# A nanobody against a Ferruginibacter Hpt domain

An aspartate, the second of two in a row, sits on a loop beside the helical face of this target, an Hpt domain-containing protein from Ferruginibacter sp. The starting design, a 120-residue nanobody (VHH), meets that aspartate with a framework arginine, brings CDR2 alongside it, and lays CDR1 and CDR3 across the neighbouring helices.

Target sequence: MIIMEQRLFDLSLLEQIDDKGFIAEILVIYLQDTHRELEQMKRASDTGDTGTIYKTAHKLKGSTGMLQANKLCAILNQIEKIAKDGSETCQLHKLVLTALNEFAQLKTALELHLQKMLTAAPAI

Starting nanobody: QVQLQESGGGLVQAGGSLRLSCAASGSGFIMISTDWDRQAPGKQRELVATIGARGRTKYADSVKGRFTISRDNAKNTVYLQMNSLKPEDTAVYYCNARLLEQGLEIERYWGQGTQVTVSS

Predicted structure:
Amino acid sequence: MIIMEQRLFDLSLLEQIDDKGFIAEILVIYLQDTHRELEQMKRASDTGDTGTIYKTAHKLKGSTGMLQANKLCAILNQIEKIAKDGSETCQLHKLVLTALNEFAQLKTALELHLQKMLTAAPAI
Amino acid sequence: QVQLQESGGGLVQAGGSLRLSCAASGSGFIMISTDWDRQAPGKQRELVATIGARGRTKYADSVKGRFTISRDNAKNTVYLQMNSLKPEDTAVYYCNARLLEQGLEIERYWGQGTQVTVSS
């Protein structure tokens, strides 16, 4: 059995810009915003606020897609669909926790990438 | 610790030119954006030029067409080419930069300044 491990992210589109400072700033902003928004989504799932869950998942799908983080994008897409329907809200809490766990893995991988960028930067 | 050091200031006659440099020393950082400000005696500090993402530049109206900001990312250095200098350009020129450091936080750092004096 061959198991294909999917990348957690792919920065090839951003790296076409060839601006290390720009890429680094985008990644830092993404990490901070996504953490905050997922925590907001978790709180919204505790109170049944499916409108907030929908809007937040839609926004995070866009920004996560920019990084080609397909595993997290798939979870966010599922959350968005269920929140829009409003019919199976007990599943939303579990899916939001799954998104938080996947983001923790993505965050670790992106932080390692940022550290590599920092060690490759020349000092004057 | 990251240090920003300005250089290239001095005394020049009106109509002359100077090139200021702002060099970031140290290791383990990435420069995000850099500004040049100036402060003349008795006046408030004002923004002169900025260079940011994708090399985008912005200038104060008073220096447009005379000053050019540029950067060398490999050297972590930003330059301000100042042409057609006027006595009213006399000021201490400061660079400041937003840097990403090992804590993965973006912070703003200021240099100590370099004097530019333009005489008639």
């Amino acid at each position: 059995m061959i198991i294909m491990e999917q990348r957690l992210f792919d920065l090839s589109l951003l790296e076409q810009i060839d601006d290390k400072g720009f890429i680094a700033e985008i990644l830092v902003i993404y990490l901070q915003d996504t953490h905050r928004e997922l925590e907001q989504m978790k709180r919204a799932s505790d109170t049944g606020d499916t409108g907030t869950i929908y809007k937040t998942a839609h926004k995070l799908k866009g920004s996560t897609g920019m990084l080609q983080a397909n595993k997290l994008c798939a979870i966010l897409n599922q959350i968005e669909k269920i929140a829009k329907d409003g019919s199976e809200t007990c599943q939303l809490h579990k899916l939001v926790l799954t998104a938080l766990n996947e983001f923790a893995q993505l965050k670790t991988a992106l932080e390692l990438h940022l550290q590599k960028m920092l060690t490759a930067a020349p000092a004057i | 610790q990251v240090q920003l050091q300005e250089s290239g200031g001095g005394l020049v006659q009106a109509g002359g030119s100077l090139r200021l440099s702002c060099a970031a020393s140290g290791s383990g950082f990435i420069m995000i954006s850099t500004d040049w400000d100036r402060q003349a005696p008795g006046k408030q500090r004002e923004l002169v030029a900025t260079i940011g993402a994708r090399g985008r530049t912005k200038y104060a109206d008073s220096v447009k067409g005379r000053f050019t900001i540029s950067r060398d990312n490999a050297k972590n250095t930003v330059y301000l080419q100042m042409n057609s200098l006027k006595p009213e350009d006399t000021a201490v020129y400061y660079c400041n930069a937003r840097l990403l450091e090992q804590g993965l936080e973006i912070e703003r750092y200021w240099g100590q300044g370099t004097q530019v004096t333009v005489s008639s």

Every structure and outcome here is computed, so each verdict reflects a modelled interface rather than an experiment. Residues are numbered sequentially along each chain, not by an antibody scheme. Each round mutates the nanobody and is compared with the reference, the best design so far.

## Round 1: Ile32→Thr/Leu104→Tyr

In the starting design, CDR1's Ile32 packs against target Gly21 and Glu25, while CDR3's Leu104 rests on target Glu111 and Leu114. Replacing both is predicted to be very harmful, and the starting design remains the reference.

The variant yields no reliable complex, so there are no new contacts to inspect. Threonine offers less nonpolar surface than isoleucine, and tyrosine is bulkier and more polar than leucine. Either could disturb the packing, but this round cannot say which.

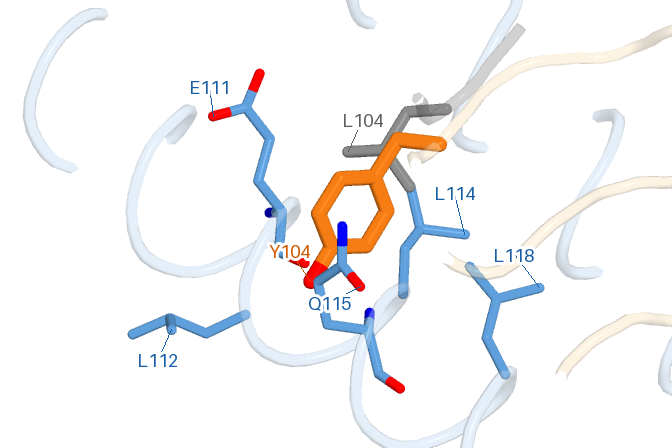
Leu104→Tyr laid onto the earlier pose near target Glu111, Leu114 and Leu118, with the old side chain gray, the new one orange and the target's residues blue. Dashes in these pictures mark polar contacts in a single prediction; the text follows the consensus of the predictions, so the two can differ.

## Round 2: Ile30→Asp

Ile30 of CDR1 lies against target Lys20, Met117 and Leu118. Aspartate here is predicted to be severely harmful, and the mutation is dropped.

Again the nanobody cannot be placed with confidence. Although a lysine is nearby, the methionine and leucine make this a largely greasy patch. A short carboxylate would probably have to shed water there with little in return.

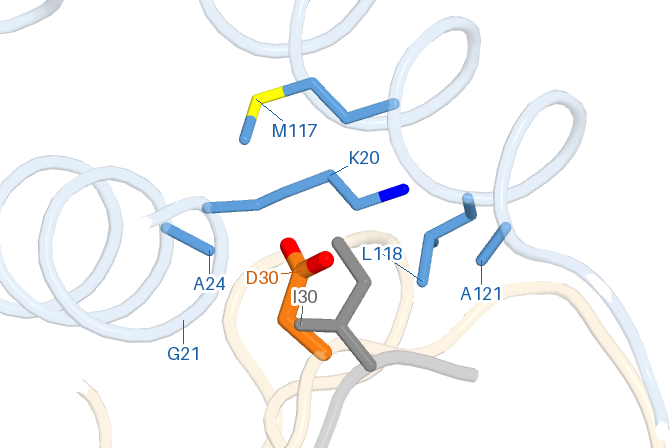
Ile30→Asp laid onto the earlier pose, among target Lys20, Met117 and Leu118.

## Round 3: Leu100→Ile

CDR3's Leu100 contacts target Val28 and Leu118. The switch to its isomer is predicted to be helpful, and this variant becomes the reference.

Ile100 keeps both partners and adds target Ala24, while the nanobody's Ile32 loses its packing on target Gly21. Isoleucine branches closer to the backbone than leucine does, which may suit the shallow surface formed by the target's alanine and valine.

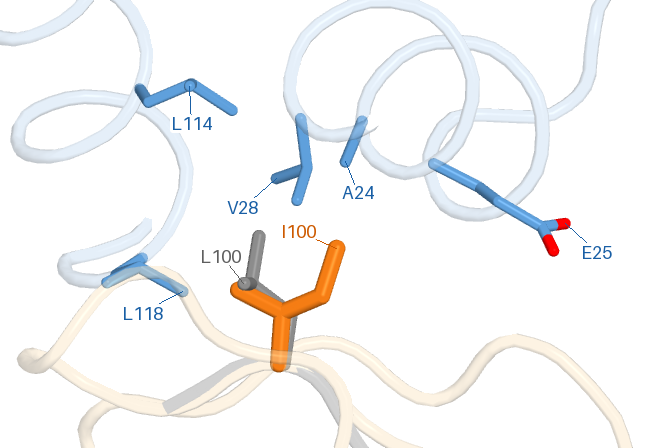
Leu100→Ile beside target Ala24, Val28 and Leu118.

## Round 4: Gly28→Pro/Met31→Ile

Both CDR1 residues are at the fringe of the interface: Gly28 grazes target Leu118, and Met31 only brushes target Gly21. Together the mutations are predicted to be helpful, and both are carried forward.

Pro28 now packs against target Leu118, which the nanobody's Ile100 gives up. Ile31 remains as marginal as the methionine was. Proline supplies a nonpolar ring and may stiffen the loop, though a contribution from Ile31 cannot be excluded.

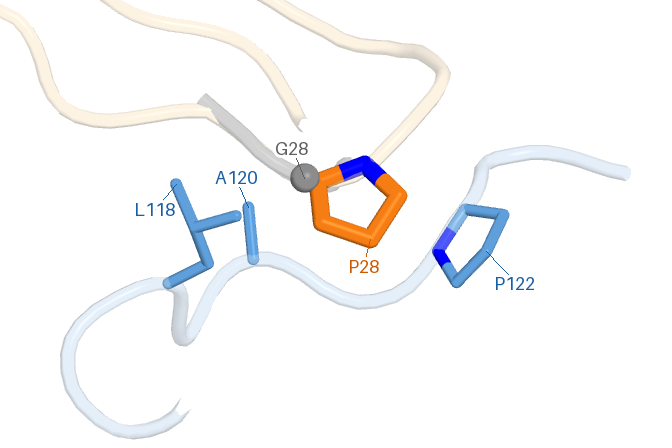
Gly28→Pro near target Leu118, Ala120 and Pro122.

## Round 5: Ile100→Val/Glu101→Asp

In CDR3, Ile100 sits on target Ala24 and Val28, and Glu101 makes only glancing contact with target Leu118. Shortening each by one carbon is predicted to be helpful, so the reference now carries Val100 and Asp101.

Each keeps its predecessor's contacts, and the nanobody's Ile106 regains packing on target Glu25. The smaller side chains might let CDR3 settle closer, but the contacts explain little and do not separate the two mutations.

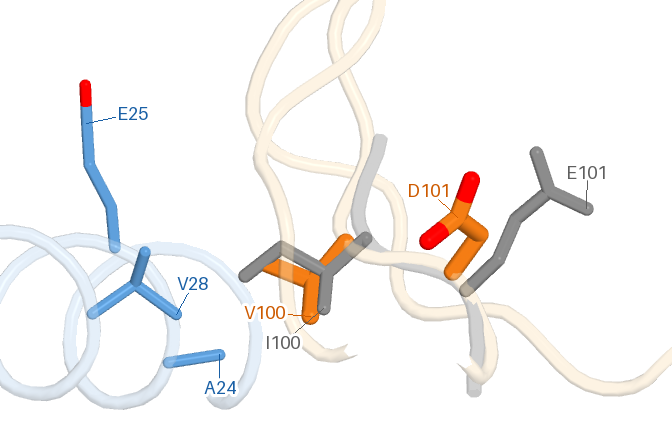
Ile100→Val/Glu101→Asp, shown with target Ala24, Glu25 and Val28.

## Round 6: Ile30→Tyr

In the current reference, CDR1's Ile30 touches target Lys20, Ala24, Met117 and Leu118. Tyrosine is predicted to be harmful, and the isoleucine stays.

Tyr30 reaches target Gly21 and Ala121 and hydrogen bonds to the backbone of target Met117, but it loses target Ala24. Elsewhere, the nanobody's Arg54 comes off target Ile17. The ring may be too large to sit where isoleucine does, so a wider reach need not mean a better fit.

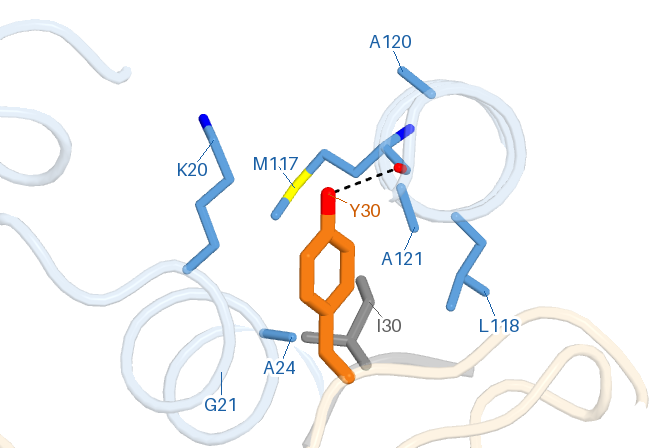
Ile30→Tyr surrounded by target Lys20, Gly21, Ala24, Met117, Leu118 and Ala121.

## Round 7: Gly55→Val/Val100→Pro

Gly55 of CDR2 lies just within reach of target Asp19, and Val100 of CDR3 covers target Ala24 and Val28. The predicted effect of this pair is strongly harmful, and neither is kept.

No dependable binding arrangement emerges. Both mutations restrict the backbone: valine cannot easily adopt some turn conformations open to glycine, and proline removes an amide hydrogen and limits rotation. Either loop could be distorted as a result.

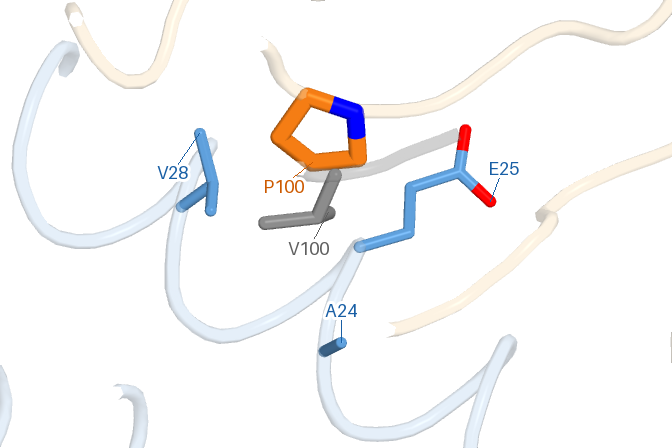
Val100→Pro laid onto the earlier pose, next to target Ala24, Glu25 and Val28.

## Round 8: Gly52→Arg/Ile106→Leu

CDR2's Gly52 has only fleeting contact with target Asp19, whereas CDR3's Ile106 packs against target Glu25, Val28 and Ile29. The combination is predicted to be harmful, leaving the reference unchanged.

Arg52 finds no stable partner on the target, and Leu106 touches the same residues as the isoleucine. The cost could come from an unpaired arginine close to the nanobody's own Arg54, or from a poorer fit of leucine on the helix.

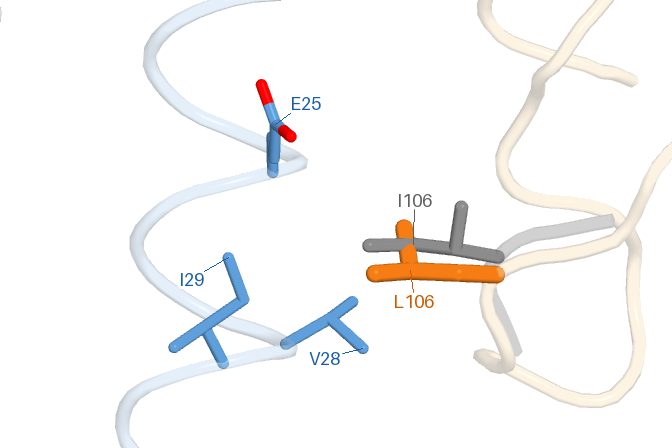
Ile106→Leu facing target Glu25, Val28 and Ile29.

## Round 9: Pro28→Trp/Ala53→Tyr

Pro28 in CDR1 rests on target Leu118, and Ala53 in CDR2 rests on target Phe22. Putting aromatic rings at both positions is predicted to be harmful, and the variant is set aside.

Each ring keeps the old contact and extends it, Trp28 to target Thr119 and Tyr53 to target Ile17. However, the nanobody's Gln102 loses its backbone hydrogen bond to target Gln115. The added bulk may shift the nanobody, or CDR1 may miss the rigidity of proline.

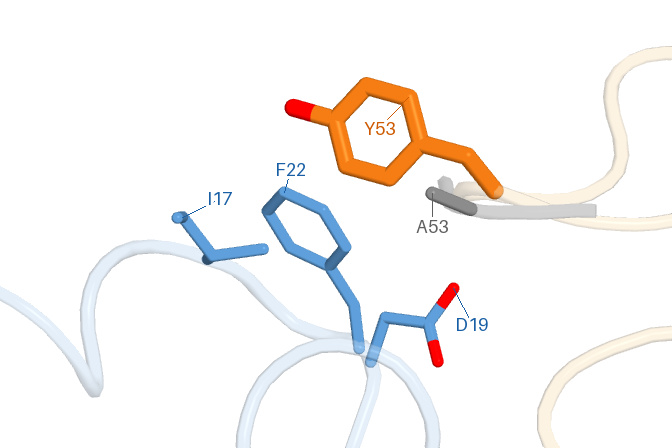
Ala53→Tyr near target Ile17, Asp19 and Phe22.

## Round 10: Ile30→Glu/Gln102→Asn

CDR1's Ile30 occupies the patch formed by target Lys20, Ala24, Met117 and Leu118, and CDR3's Gln102 makes a backbone hydrogen bond to target Gln115. These mutations are predicted to be highly harmful and go no further.

The modelling gives no trustworthy placement. Since aspartate alone had a similar effect in round 2, a negative charge at nanobody position 30 is the likelier cause, although Asn102 is not tested separately.

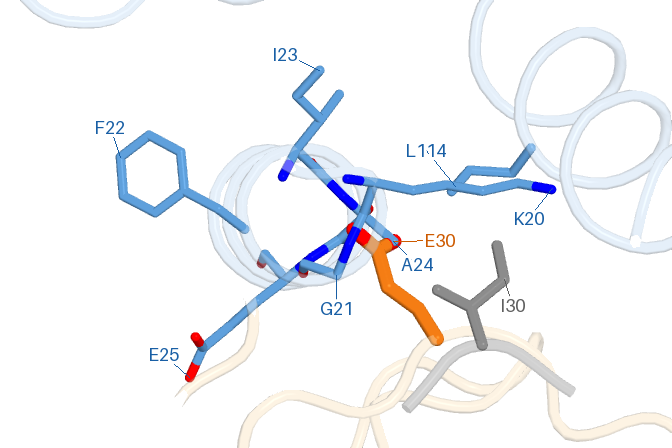
Ile30→Glu laid onto the earlier pose, near target Lys20, Gly21 and Ala24.

## Round 11: Arg54→Asn

Arg54 of CDR2 packs against target Ile17 and forms a backbone hydrogen bond to target Asp19. Asparagine is predicted to be harmless but brings no clear gain, so the reference keeps its arginine.

Asn54 preserves both interactions. A bond made through the backbone need not depend on the side chain, and the arginine's length and charge appear dispensable here.

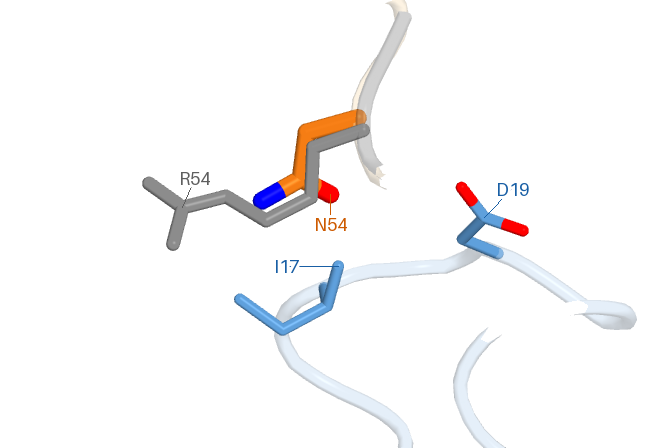
Arg54→Asn beside target Ile17 and Asp19.

## Round 12: Leu104→Trp

CDR3's Leu104 lies on target Glu111, Leu114 and Gln115. Enlarging it to tryptophan is predicted to be harmful, and leucine is retained.

Trp104 adds target Leu118, and the nanobody's Phe29 gains packing and a backbone-to-backbone hydrogen bond with target Thr119. Meanwhile, the bond from nanobody Gln102 to target Gln115 disappears. Changes in both CDR1 and CDR3 suggest that the interface must rearrange to accommodate the indole.

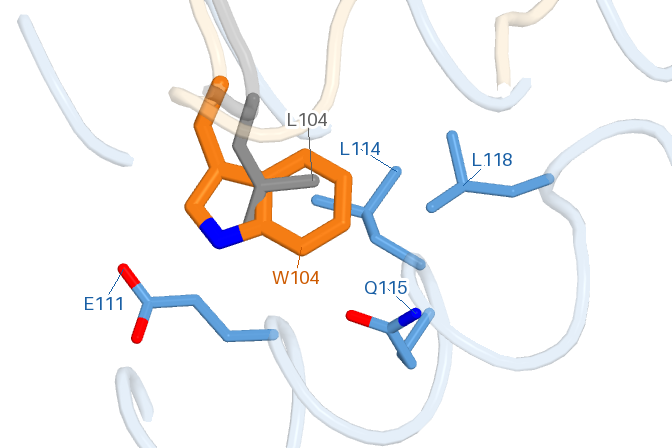
Leu104→Trp against target Glu111, Leu114, Gln115 and Leu118.

## Round 13: Gly52→Arg/Arg54→Asn

Within CDR2, Gly52 skims target Asp19, while Arg54 packs on target Ile17 and bonds through its backbone to that same aspartate. The double mutation is predicted to be helpful and becomes the new reference.

Arg52 forms a salt bridge with target Asp19. Asn54 packs against the aspartate and hydrogen bonds to the backbone of target Asp18. Further away, the nanobody's Ala24, Phe29 and Ile31 gain packing on Ile124, the target's last residue. Nanobody Ile30, Ala53 and Gln102 lose their contacts with target Lys20, Phe22 and Gln115, respectively.

Asn54 alone was neutral in round 11, so the gain requires Arg52. Yet Arg52 found no partner in round 8, where Arg54 and Leu106 were present. Removing the neighbouring arginine plausibly relieves crowding and repulsion, letting the new one reach the target's aspartate.

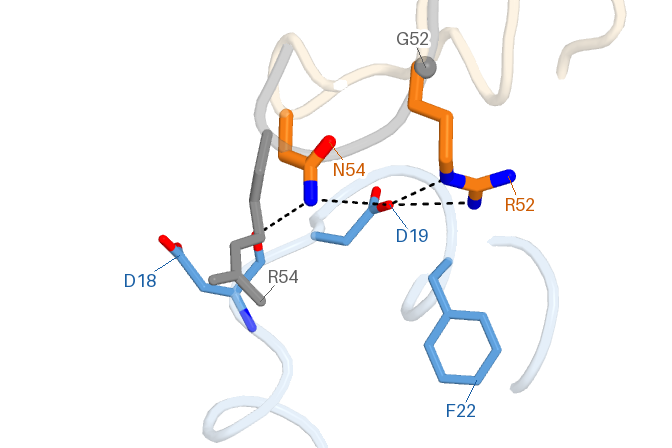
Gly52→Arg/Arg54→Asn near target Asp18, Asp19 and Phe22, with the old binder laid onto the new pose.

## Round 14: Glu105→Gln

CDR3's Glu105 hydrogen bonds to target Gln32. Exchanging the acid for its amide is predicted to be harmless, with essentially no change, and the reference stands.

Gln105 bonds to the same partner. The target's glutamine is uncharged and can both donate and accept hydrogen bonds, which probably explains why either side chain serves.

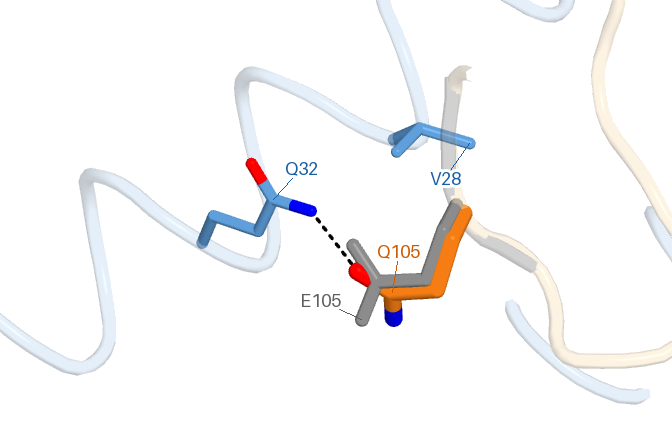
Glu105→Gln next to target Val28 and Gln32.

## Round 15: Leu104→Val/Ile106→Met

In CDR3, Leu104 contacts target Glu111 and Leu114, and Ile106 contacts target Glu25, Val28 and Ile29. Although both positions stay hydrophobic, the pair is predicted to be harmful and is not adopted.

Val104 holds target Leu114 but no longer reaches target Glu111. Met106 keeps the isoleucine's partners, and nanobody Gln102 recovers its backbone bond to target Gln115. Valine may be too short, or flexible methionine may pack less snugly than isoleucine.

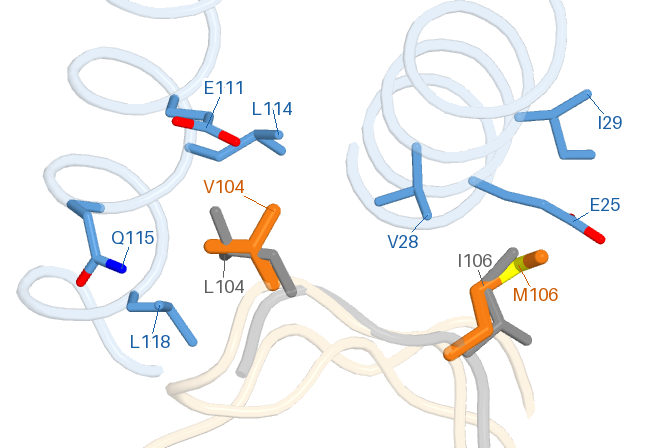
Leu104→Val/Ile106→Met with target Glu25, Val28, Ile29, Glu111 and Leu114.

## The resulting design

The best design overall comes from round 13 and carries Gly28→Pro/Met31→Ile/Gly52→Arg/Arg54→Asn/Leu100→Val/Glu101→Asp. It is predicted to be far better than the start, with a confidently modelled interface.

Final nanobody: QVQLQESGGGLVQAGGSLRLSCAASGSPFIIISTDWDRQAPGKQRELVATIRANGRTKYADSVKGRFTISRDNAKNTVYLQMNSLKPEDTAVYYCNARLVDQGLEIERYWGQGTQVTVSS

In this complex, the target's tail tucks against CDR1 and the framework. Nanobody Thr34, Asn76 and Arg71, the original partner of target Asp19, all hydrogen bond to the backbone of target Ile124. Chain ends are often mobile, and this sequence may be only part of a longer protein, so those contacts deserve caution.

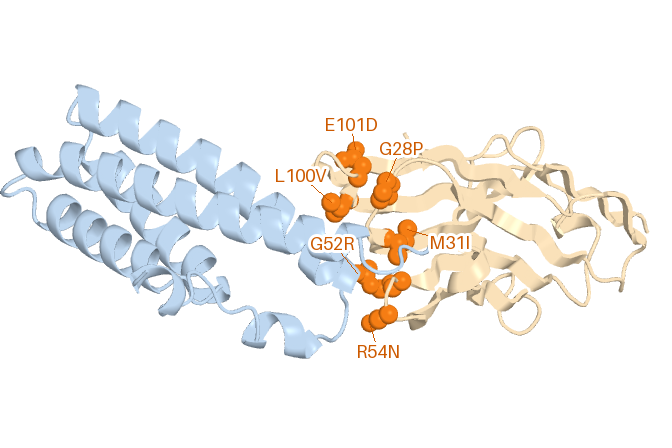
The whole final complex, with the target pale blue, the nanobody pale orange and the side chains that differ from the start as orange spheres.

## What this target wants

The predictions favor medium-sized aliphatic side chains on the target's helices. Nanobody Ile30 covers target Ala24, Met117 and Leu118, and Ile32 lies on target Gly21 and Glu25. In CDR3, a β-branched residue such as Val100 suits target Ala24 and Val28, Leu104 suits target Glu111 and Leu114, and Ile106 spans target Glu25, Val28 and Ile29.

Around this core, they favor an arginine that can reach target Asp19, supplied by nanobody Arg52 with the smaller, neutral Asn54 nearby. Nanobody Arg98 pairs with target Glu25 in both the starting and final designs, though it is never varied. Position 105 accepts glutamate or glutamine opposite target Gln32.

Above all, the predictions argue against acidic residues at nanobody position 30. They also disfavor tyrosine there and tryptophan at 104, and, on the weaker evidence of paired mutations, aromatics at 28 and 53, valine at 55 and proline at 100. Large rings repeatedly touch more of this target without improving the predicted binding.